# Walking a Nanobody Through Mutations Against a Transposase-like Protein

Residues are numbered sequentially along each chain.

Target, a transposase-like protein from Lactobacillales: MTMQKHSSELNYARSSVYSLRYHLILVTKYRRDVLIGDIKTELEELLKSMTEQFSGKIIEINIMPDHVHMLIDASPKHSISSMMKGYKGVSARMLFMHHPEIKEKLCGGHLWQPSYFACTVSERSEDMIREYIIKQKKSKGKI

Starting nanobody: DVQLQASGGGSVQAGGSLRLSCVASQNGVLKFSAGWYRQVPGSQRERVALIRRTSTEYAGSVEGRFTISRDNAKNSIYLQMNNLKPEDSAVYYCRAELWREYWGQGTQVTVSS

Predicted starting complex, target first:
């Protein structure tokens, strides 16, 4: 099976070719509805800028009052855990600094729940990948 | 990697003016929390001016004489320094904070009487 060129763009680095896409979800502490108005606007700007610093880009983002959904095109240079730590830490620090009224709803000084959701996203189904691997075993390309 | 490059330093007589520039290698780095610091040999770096997303803040010793500004289209911040005094002589560093703290390499300002 040759590598296909689809609507998903491949990324090229010195020693790798990759397409790493993640669906990420962040939830506000206690599910408080704080991500509204200018807070929402700045948060979107922060997440876009930070994703670029992680050598990735946001494909799609939706900010609801109490949570964020992102689809990102990521780099293998940065783990999901380190990116999530950065997203949460930087956004909390900047938003509390620039919008101190948030602390009236979140007096403990934490913007986000400590947990997050992350899942990989692919145009290819798991079944298609499994079938390709099985065919390689039959054709002596068992590796 | 993000790089900040500071420029615009030089020598000027007291009462003169200089404009410092700092350019970031990536978009958005200077947009949220950035500023200028200065250092005289043997001393700690001291804050001169801050620019946040929507506000500015100045050290008392420079307020009214220095103006910080930002041009997001050029990924740049500036420090307009008017009515310069010999005590303003220092190496000036730009700083930004986003995922990490970023510093420029500095530009020398020398004010002679």
């Amino acid at each position: 099976m040759t590598m296909q060129k689809h609507s998903s763009e491949l990324n090229y680095a010195r020693s790798s070719v990759y397409s790493l896409r993640y669906h990420l979800i962040l939830v506000t502490k206690y599910r408080r509805d704080v991500l509204i108005g200018d807070i929402k606007t700045e948060l979107e700007e922060l997440l876009k800028s930070m994703t670029e610093q992680f050598s990735g880009k946001i494909i799609e983002i939706n900010i609801m009052p109490d949570h964020v959904h992102m689809l990102i095109d990521a780099s293998p240079k940065h783990s999901i855990s380190s990116m999530m730590k950065g997203y949460k830490g930087v956004s909390a620090r900047m938003l509390f600094m620039h919008h101190p009224e948030i602390k009236e709803k979140l007096c403990g000084g934490h913007l986000w729940q400590p947990s997050y959701f992350a899942c990989t996203v692919s145009e290819r189904s798991e079944d298609m990948i499994r079938e390709y691997i099985i065919k390689q075993k039959k054709s002596k390309g068992k590796i | 990697d993000v790089q900040l490059q500071a420029s615009g330093g030089g020598s000027v007589q007291a009462g003169g003016s200089l404009r410092l520039s700092c350019v970031a290698s990536q978009n958005g780095v200077l947009k949220f929390s950035a500023g200028w610091y200065r250092q005289v040999p043997g001393s700690q770096r001291e804050r001169v001016a801050l620019i946040r997303r929507t506000s500015t803040e100045y050290a008392g010793s420079v307020e009214g004489r220095f103006t910080i500004s930002r041009d997001n289209a050029k990924n740049s911040i500036y420090l307009q320094m008017n009515n310069l005094k010999p005590e303003d002589s220092a190496v000036y560093y730009c700083r930004a904070e986003l995922w990490r703290e970023y510093w420029g390499q500095g530009t020398q300002v020398t004010v002679s009487s």

Every structure and every outcome described here is computed; nothing has been measured at the bench.

## K31T + F32Y + R53A + L98T

The first mutant changes Lys31 and Phe32 in CDR1, Arg53 in CDR2 and Leu98 in CDR3. It is predicted to bind much more weakly than the starting design, which remains the best design so far. Before the change, the binder's Phe32 lies against the target's Glu42, Glu45, Leu46 and Met94, Arg53 forms salt bridges with Asp38, Glu42 and Glu45, and Leu98 covers Ser49, Met50 and Gln53. The mutant has no reliable modelled placement, so its new contacts cannot be read. Trimming Arg53 to alanine removes a charge that faces three acids, which may contribute, but four mutations came together and none can be singled out.

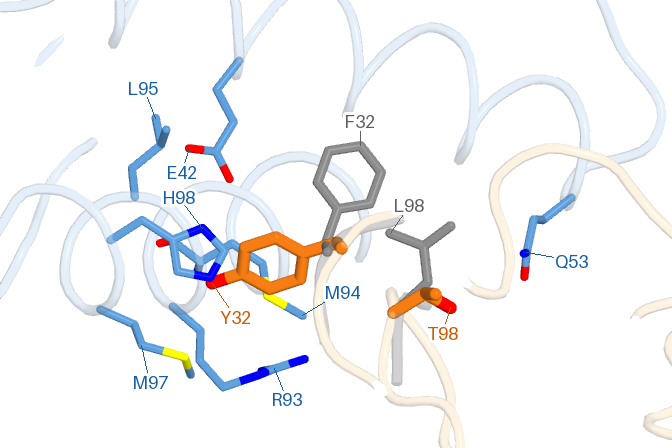
Close-up of F32Y and L98T, with the old side chains gray, the new ones orange and target residues including Glu42, Gln53, Arg93, Met94 and His98 blue; the mutant is laid onto the earlier design's pose. Here and below, any dashes link polar atoms that lie close in one sampled model; some don't hold up in repeat predictions, and the text doesn't count them.

## K31R + F32E + S33N

This mutant alters three neighbors in CDR1. It is computed to be strongly unfavorable, and the starting design stays in place. In that design, Lys31 only grazes the target's Glu45, Ser33 touches Met94, and Phe32 makes the broad contact with Glu42, Glu45, Leu46 and Met94. The model finds no trustworthy pose for the mutant. A likely contributor is F32E, which would bring a negative charge toward two target glutamates, though the other two mutations may matter too.

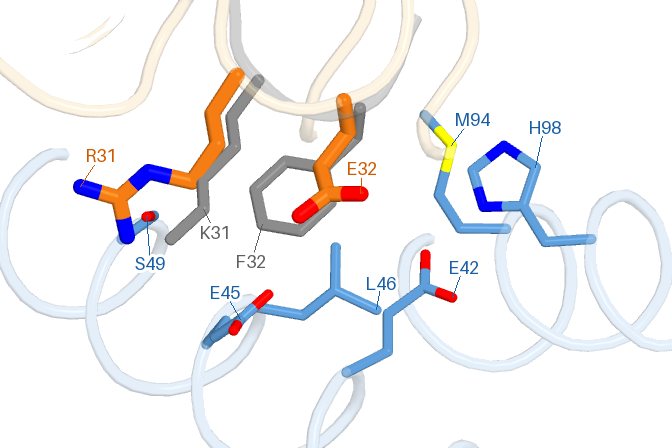
Close-up of F32E and K31R near target residues Glu42, Glu45, Leu46, Ser49, Met94 and His98, with the mutant laid onto the earlier design's pose.

## N27H + K31Q + Y102L

Here Asn27 and Lys31 change in CDR1, and Tyr102 changes in CDR3. Predicted binding is greatly reduced, so none of the three is carried forward. The original contacts are modest: Asn27 lightly meets the target's Glu52, Lys31 does the same with Glu45, and Tyr102 hydrogen-bonds to Gln53. Leucine cannot make that side-chain hydrogen bond, but the loss of one bond hardly accounts for so large a drop. With the mutant's position unresolved, the contacts leave the result unexplained.

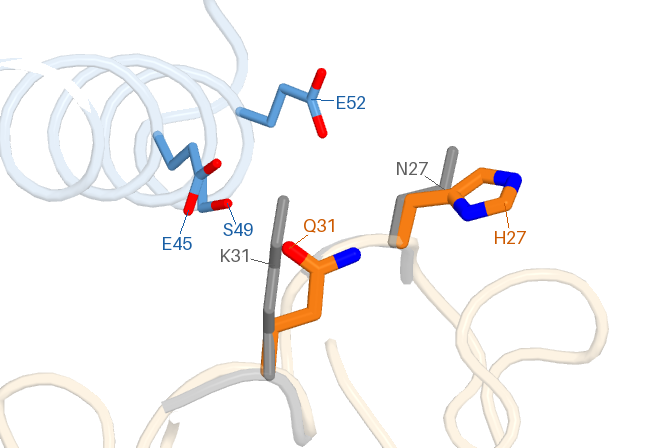
Close-up of N27H and K31Q near target residues Glu45, Ser49 and Glu52, with the mutant laid onto the earlier design's pose.

## F32Y + E97S

One mutation falls in CDR1 and the other in CDR3. Together they are predicted to be very harmful, and the best design so far is still the starting one. Its Glu97 forms a salt bridge with the target's Arg93 and also touches Met94, while Phe32 rests on Met94 from CDR1. Serine has no charge with which to keep the salt bridge, a plausible part of the loss. How much F32Y adds is unclear, since the two were not separated and the modelled pose is not dependable.

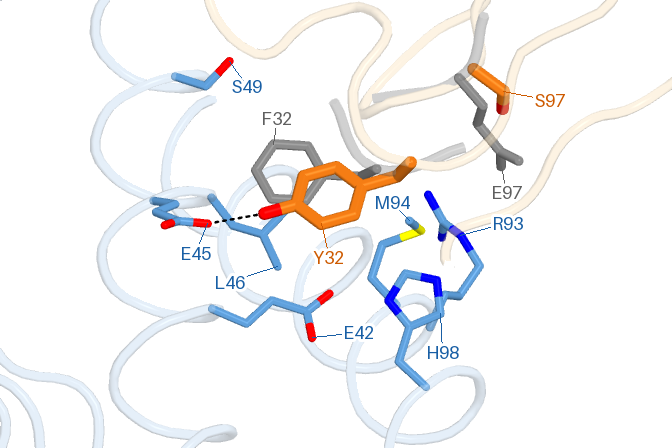
Close-up of F32Y and E97S near target residues Glu42, Glu45, Leu46, Ser49, Arg93, Met94 and His98.

## L30F + F32Y + S33T + R100G

Three CDR1 mutations join one in CDR3. This mutant is predicted to bind far more weakly, and all four changes are dropped. Leu30 and Arg100 have no steady contact with the target to begin with, so attention falls on Phe32 and on Ser33, which touches Met94. Tyrosine is close to phenylalanine in shape but adds a polar hydroxyl, which may suit the contact with Leu46 and Met94 less well. That remains a tentative reading, because the model offers no firm pose.

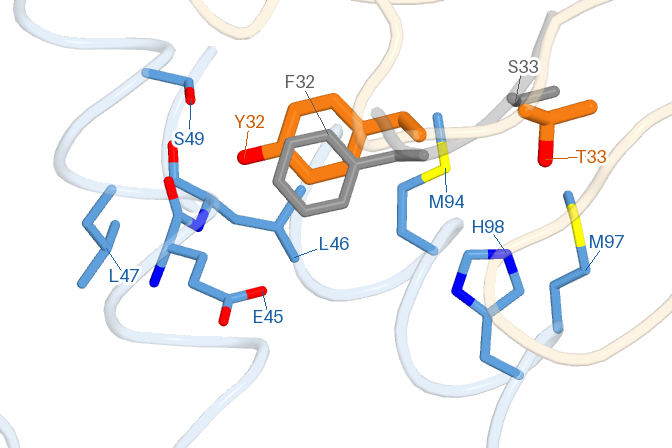
Close-up of F32Y and S33T near target residues Glu45, Leu46, Leu47, Ser49, Met94, Met97 and His98, with the mutant laid onto the earlier design's pose.

## N27R + R53K + L98I + Y102L

This mutant spreads four mutations over all three CDRs. It is computed to be highly unfavorable, leaving the starting design ahead. Several of the swaps look gentle: lysine keeps the positive charge of Arg53 near the target's Asp38, Glu42 and Glu45, and isoleucine is as greasy as the Leu98 that covers Ser49, Met50 and Gln53. Y102L does remove a hydrogen bond to Gln53. Still, nothing in the old contacts explains a fall of this size, and the new ones are too uncertain to use.

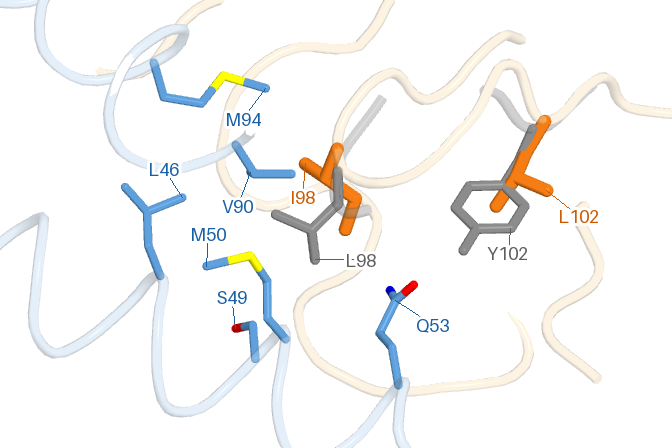
Close-up of L98I and Y102L near target residues Leu46, Ser49, Met50, Gln53, Val90 and Met94, with the mutant laid onto the earlier design's pose.

## S33D + R53Y + S55R

Ser33 in CDR1 changes along with Arg53 and Ser55 in CDR2. Predicted binding is improved, and this mutant becomes the best design so far; all three mutations are carried forward. Asp33 keeps the contact with the target's Met94 and gains a hydrogen bond to His98. Tyr53 gives up the salt bridges of Arg53 but lies against Glu42 and His98 and hydrogen-bonds to Glu45. Arg55 finds no steady partner. There are costs: Phe32 loses its backbone hydrogen bond to His98, Arg52 its contact with His98, and Glu97 its contact with Met94. The new polar and aromatic contacts probably outweigh these, though the individual shares are unknown.

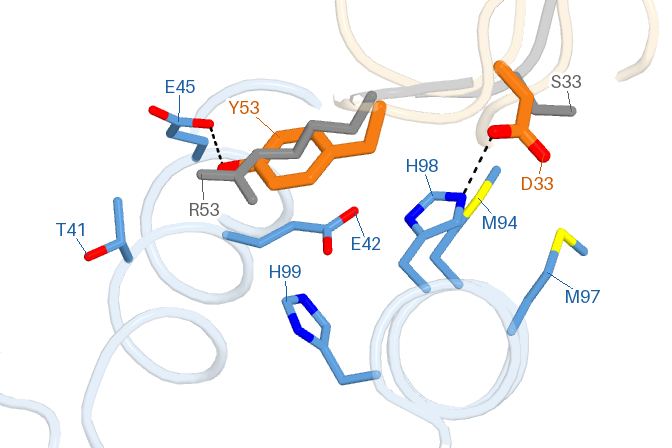
Close-up of R53Y and S33D near target residues Thr41, Glu42, Glu45, Met94, Met97, His98 and His99.

## N27P + L98R

This mutant pairs a CDR1 mutation with one in CDR3. It is predicted to bind more weakly, so Asn27 and Leu98 stay. The binder now settles in a different pose. Arg98 no longer covers the target's Ser49, Met50 and Gln53; it lies against His23 instead, and its backbone hydrogen bond moves from Arg93 to Asn62. Pro27 loses even the light touch on Glu52. Swapping a greasy side chain for a charged one may favor the shift, but N27P could also play a part.

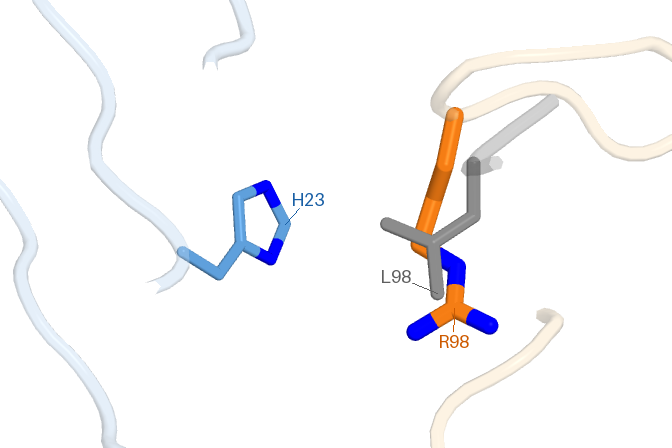
Close-up of L98R near target residue His23, with the old binder laid onto the new pose.

## G28D + E97R

Gly28 is in CDR1 and Glu97 in CDR3. The pair is predicted to be severely harmful, and the best design so far is unchanged. In it, Gly28 merely brushes the target's Ser49, whereas Glu97 holds a salt bridge with Arg93. Arginine at 97 would set positive against positive, and that repulsion is a reasonable suspect. G28D was not tested apart from it, and the mutant's own contacts cannot be trusted.

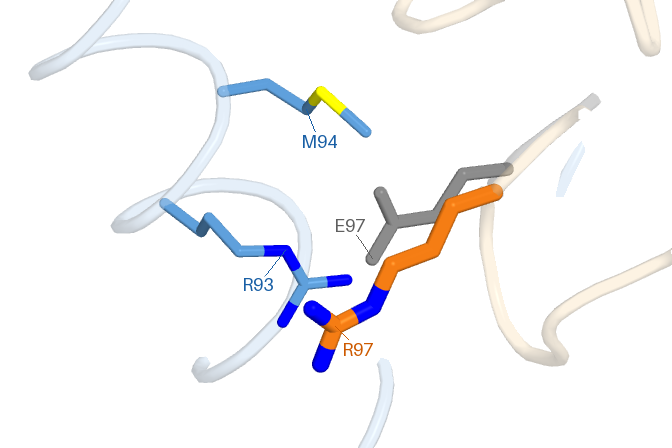
Close-up of E97R near target residues Arg93 and Met94.

## Q26R + G28A + F32E + L98T

Three mutations sit in CDR1 and one in CDR3. Predicted binding is drastically reduced, and none of them is kept. The residues replaced include Gln26, which hydrogen-bonds to the target's Gln53, Phe32, which now reaches Ser49 as well as Glu42, Glu45, Leu46 and Met94, and Leu98, which covers Ser49, Met50 and Gln53. Glutamate at 32 would again approach Glu42 and Glu45 with like charge, a probable handicap. The model gives no clear pose in which to check this.

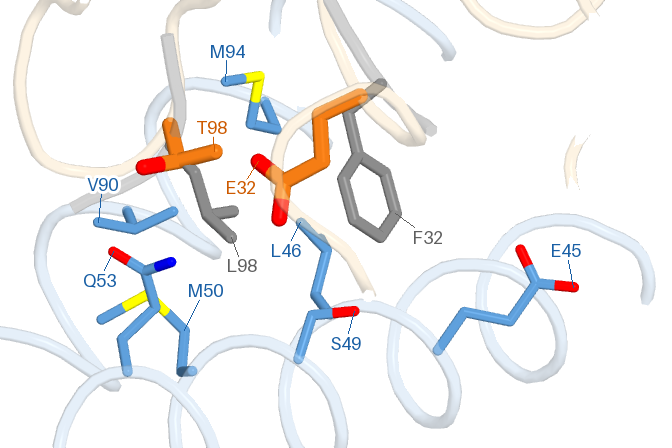
Close-up of F32E and L98T near target residues Glu45, Leu46, Ser49, Met50, Gln53, Val90 and Met94, with the mutant laid onto the earlier design's pose.

## N27M + F32W

Both mutations are in CDR1. The mutant is predicted to bind much more weakly, and Asn27 and Phe32 remain. Asn27 contributes only a slight contact with the target's Glu52, while Phe32 is surrounded by Glu42, Glu45, Leu46, Ser49 and Met94. Tryptophan is also aromatic but bulkier, so it may not fit where phenylalanine does. With no settled pose, and with N27M present too, this is only a possibility.

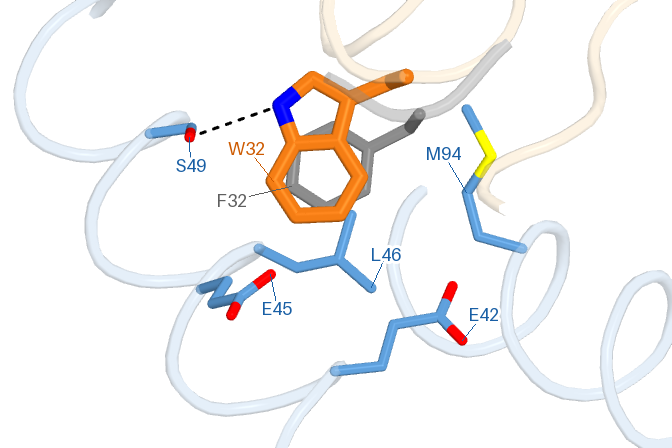
Close-up of F32W near target residues Glu42, Glu45, Leu46, Ser49 and Met94.

## L98F + W99M

Two adjacent CDR3 residues change. The mutant is predicted to bind far more tightly and becomes the best design so far, so both mutations are carried forward. Phe98 keeps the contacts with the target's Ser49, Met50 and Gln53, adds Leu46, and retains the backbone hydrogen bond to Arg93. Met99 still meets Met50, Gln53 and Phe54 but leaves Gly86. Elsewhere, Asn27 gains a backbone hydrogen bond to Gln53 and Glu97 touches Met94 again, while Asp33 and Tyr102 lose their hydrogen bonds to His98 and Gln53. The larger aromatic surface of Phe98 may help, but W99M is not separated from it.

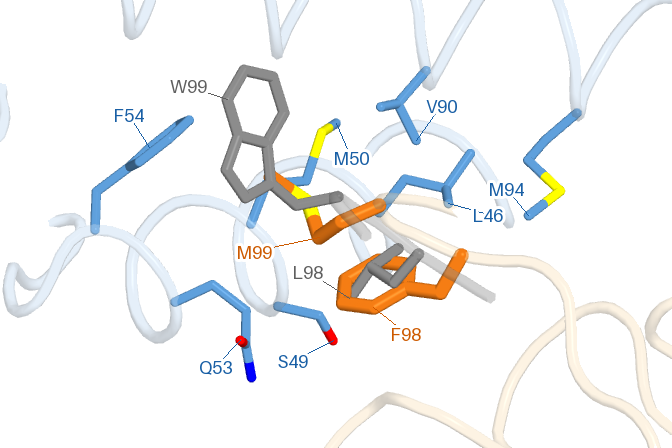
Close-up of L98F and W99M near target residues Leu46, Ser49, Met50, Gln53, Phe54, Val90 and Met94.

## N27S + Y53E + F98Y

One mutation falls in each CDR. Together they are computed to be extremely unfavorable, and the best design so far holds. There, Tyr53 lies against the target's Glu42, Glu45 and His98 and hydrogen-bonds to Glu45, and Phe98 covers Leu46, Ser49, Met50 and Gln53. Glutamate at 53 would face two target glutamates, so charge repulsion is a likely contributor. The parts played by N27S and F98Y stay open, as no firm pose emerges.

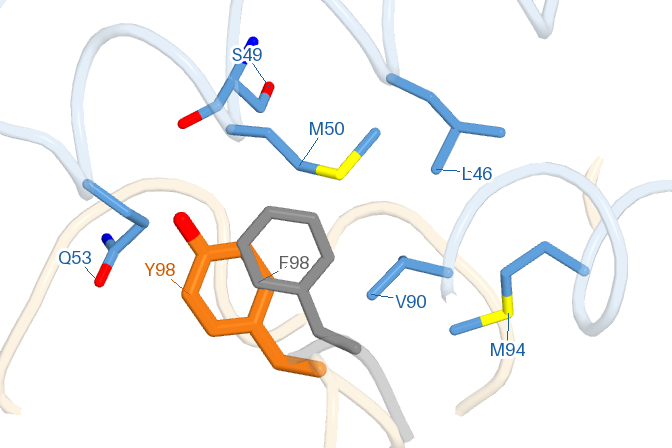
Close-up of F98Y near target residues Leu46, Ser49, Met50, Gln53, Val90 and Met94, with the mutant laid onto the earlier design's pose.

## F32K + D33M + Y53K + F98H

Two CDR1 residues, one in CDR2 and one in CDR3 are replaced. This mutant is predicted to bind far more weakly, and every change is discarded. It removes both phenylalanines that cover the target's Leu46 and Ser49, along with Tyr53 and its hydrogen bond to Glu45. Lysines could in principle attract Glu42 and Glu45, yet that does not rescue the prediction. Loss of greasy aromatic surface at 32 and 98 may be part of the reason, though the pose is unresolved.

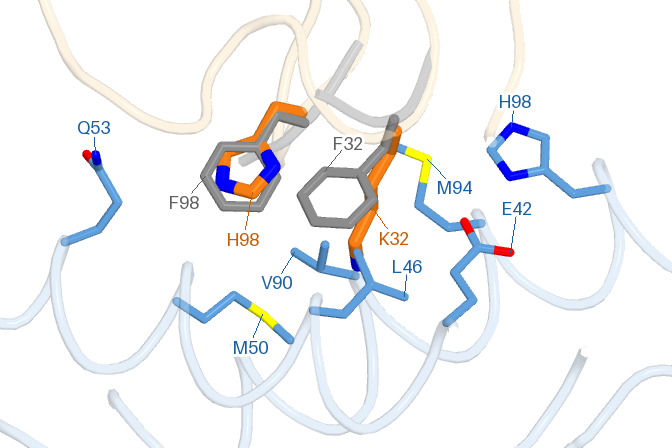
Close-up of F32K and F98H near target residues Glu42, Leu46, Met50, Gln53, Val90, Met94 and His98, with the mutant laid onto the earlier design's pose.

## G28N + V29I + T54R + R100G

Two mutations lie in CDR1, one in CDR2 and one in CDR3. The mutant is predicted to bind more tightly, and all four are carried forward. Asn28 hydrogen-bonds to the target's Ser49 and Glu52, where Gly28 only brushed Ser49. Arg54 forms a salt bridge with Glu45, an attraction of opposite charges that plausibly helps. Ile29 lightly meets Gln53, and Gly100 gives up a faint contact with Arg93. Lys31 now hydrogen-bonds to Ser49, Asp33 regains its bond to His98, and Met99 reaches Val90. In exchange, Asn27 loses its backbone hydrogen bond to Gln53, Lys31 its contact with Glu45, and Phe32 its contact with Glu42.

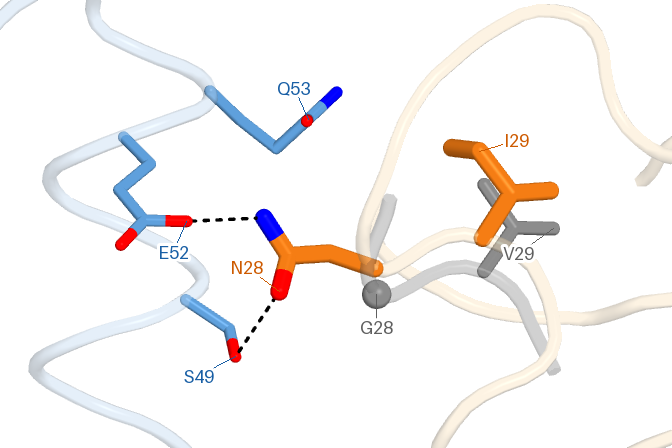
Close-up of G28N and V29I near target residues Ser49, Glu52 and Gln53.

## The final design

This last mutant is the best overall, and it is predicted to bind far more tightly than the starting nanobody: DVQLQASGGGSVQAGGSLRLSCVASQNNILKFDAGWYRQVPGSQRERVALIRYRRTEYAGSVEGRFTISRDNAKNSIYLQMNNLKPEDSAVYYCRAEFMGEYWGQGTQVTVSS

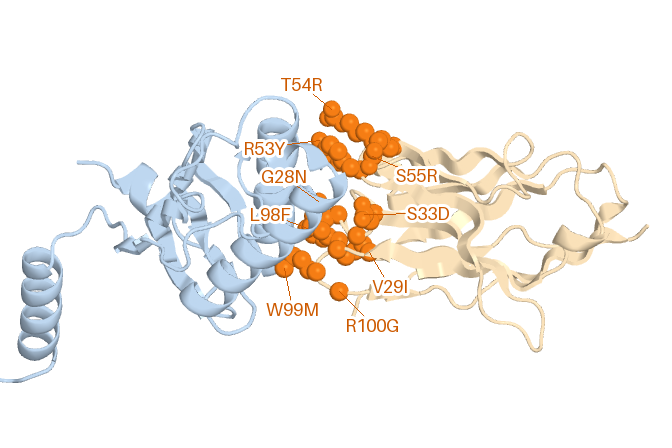
The whole final complex, with the target pale blue, the binder pale orange and the side chains that differ from the start shown as orange spheres.

## What this target wants from a binder

The predictions favor a greasy center with charged and polar partners around it. At binder position 32, phenylalanine is the one to keep: tyrosine, tryptophan, glutamate and lysine all appear in much weaker mutants, though never alone. Position 98 favors phenylalanine against the target's Ser49, Met50 and Gln53, and methionine at 99 accompanies it toward Phe54 and Val90.

Around that center, Glu97 suits Arg93, Arg54 suits Glu45, Asp33 can reach His98, and Asn28 can bond with Ser49 and Glu52. Tyrosine works at 53, where alanine, lysine and glutamate all occur in weaker combinations. Asn27 and Lys31 are also best left alone, since every mutant that changes either is predicted to be worse.

What to avoid, above all, is a negative charge facing Glu42 and Glu45, or a positive one facing Arg93. Because the mutations were always made in groups, these remain preferences rather than proven rules for single residues.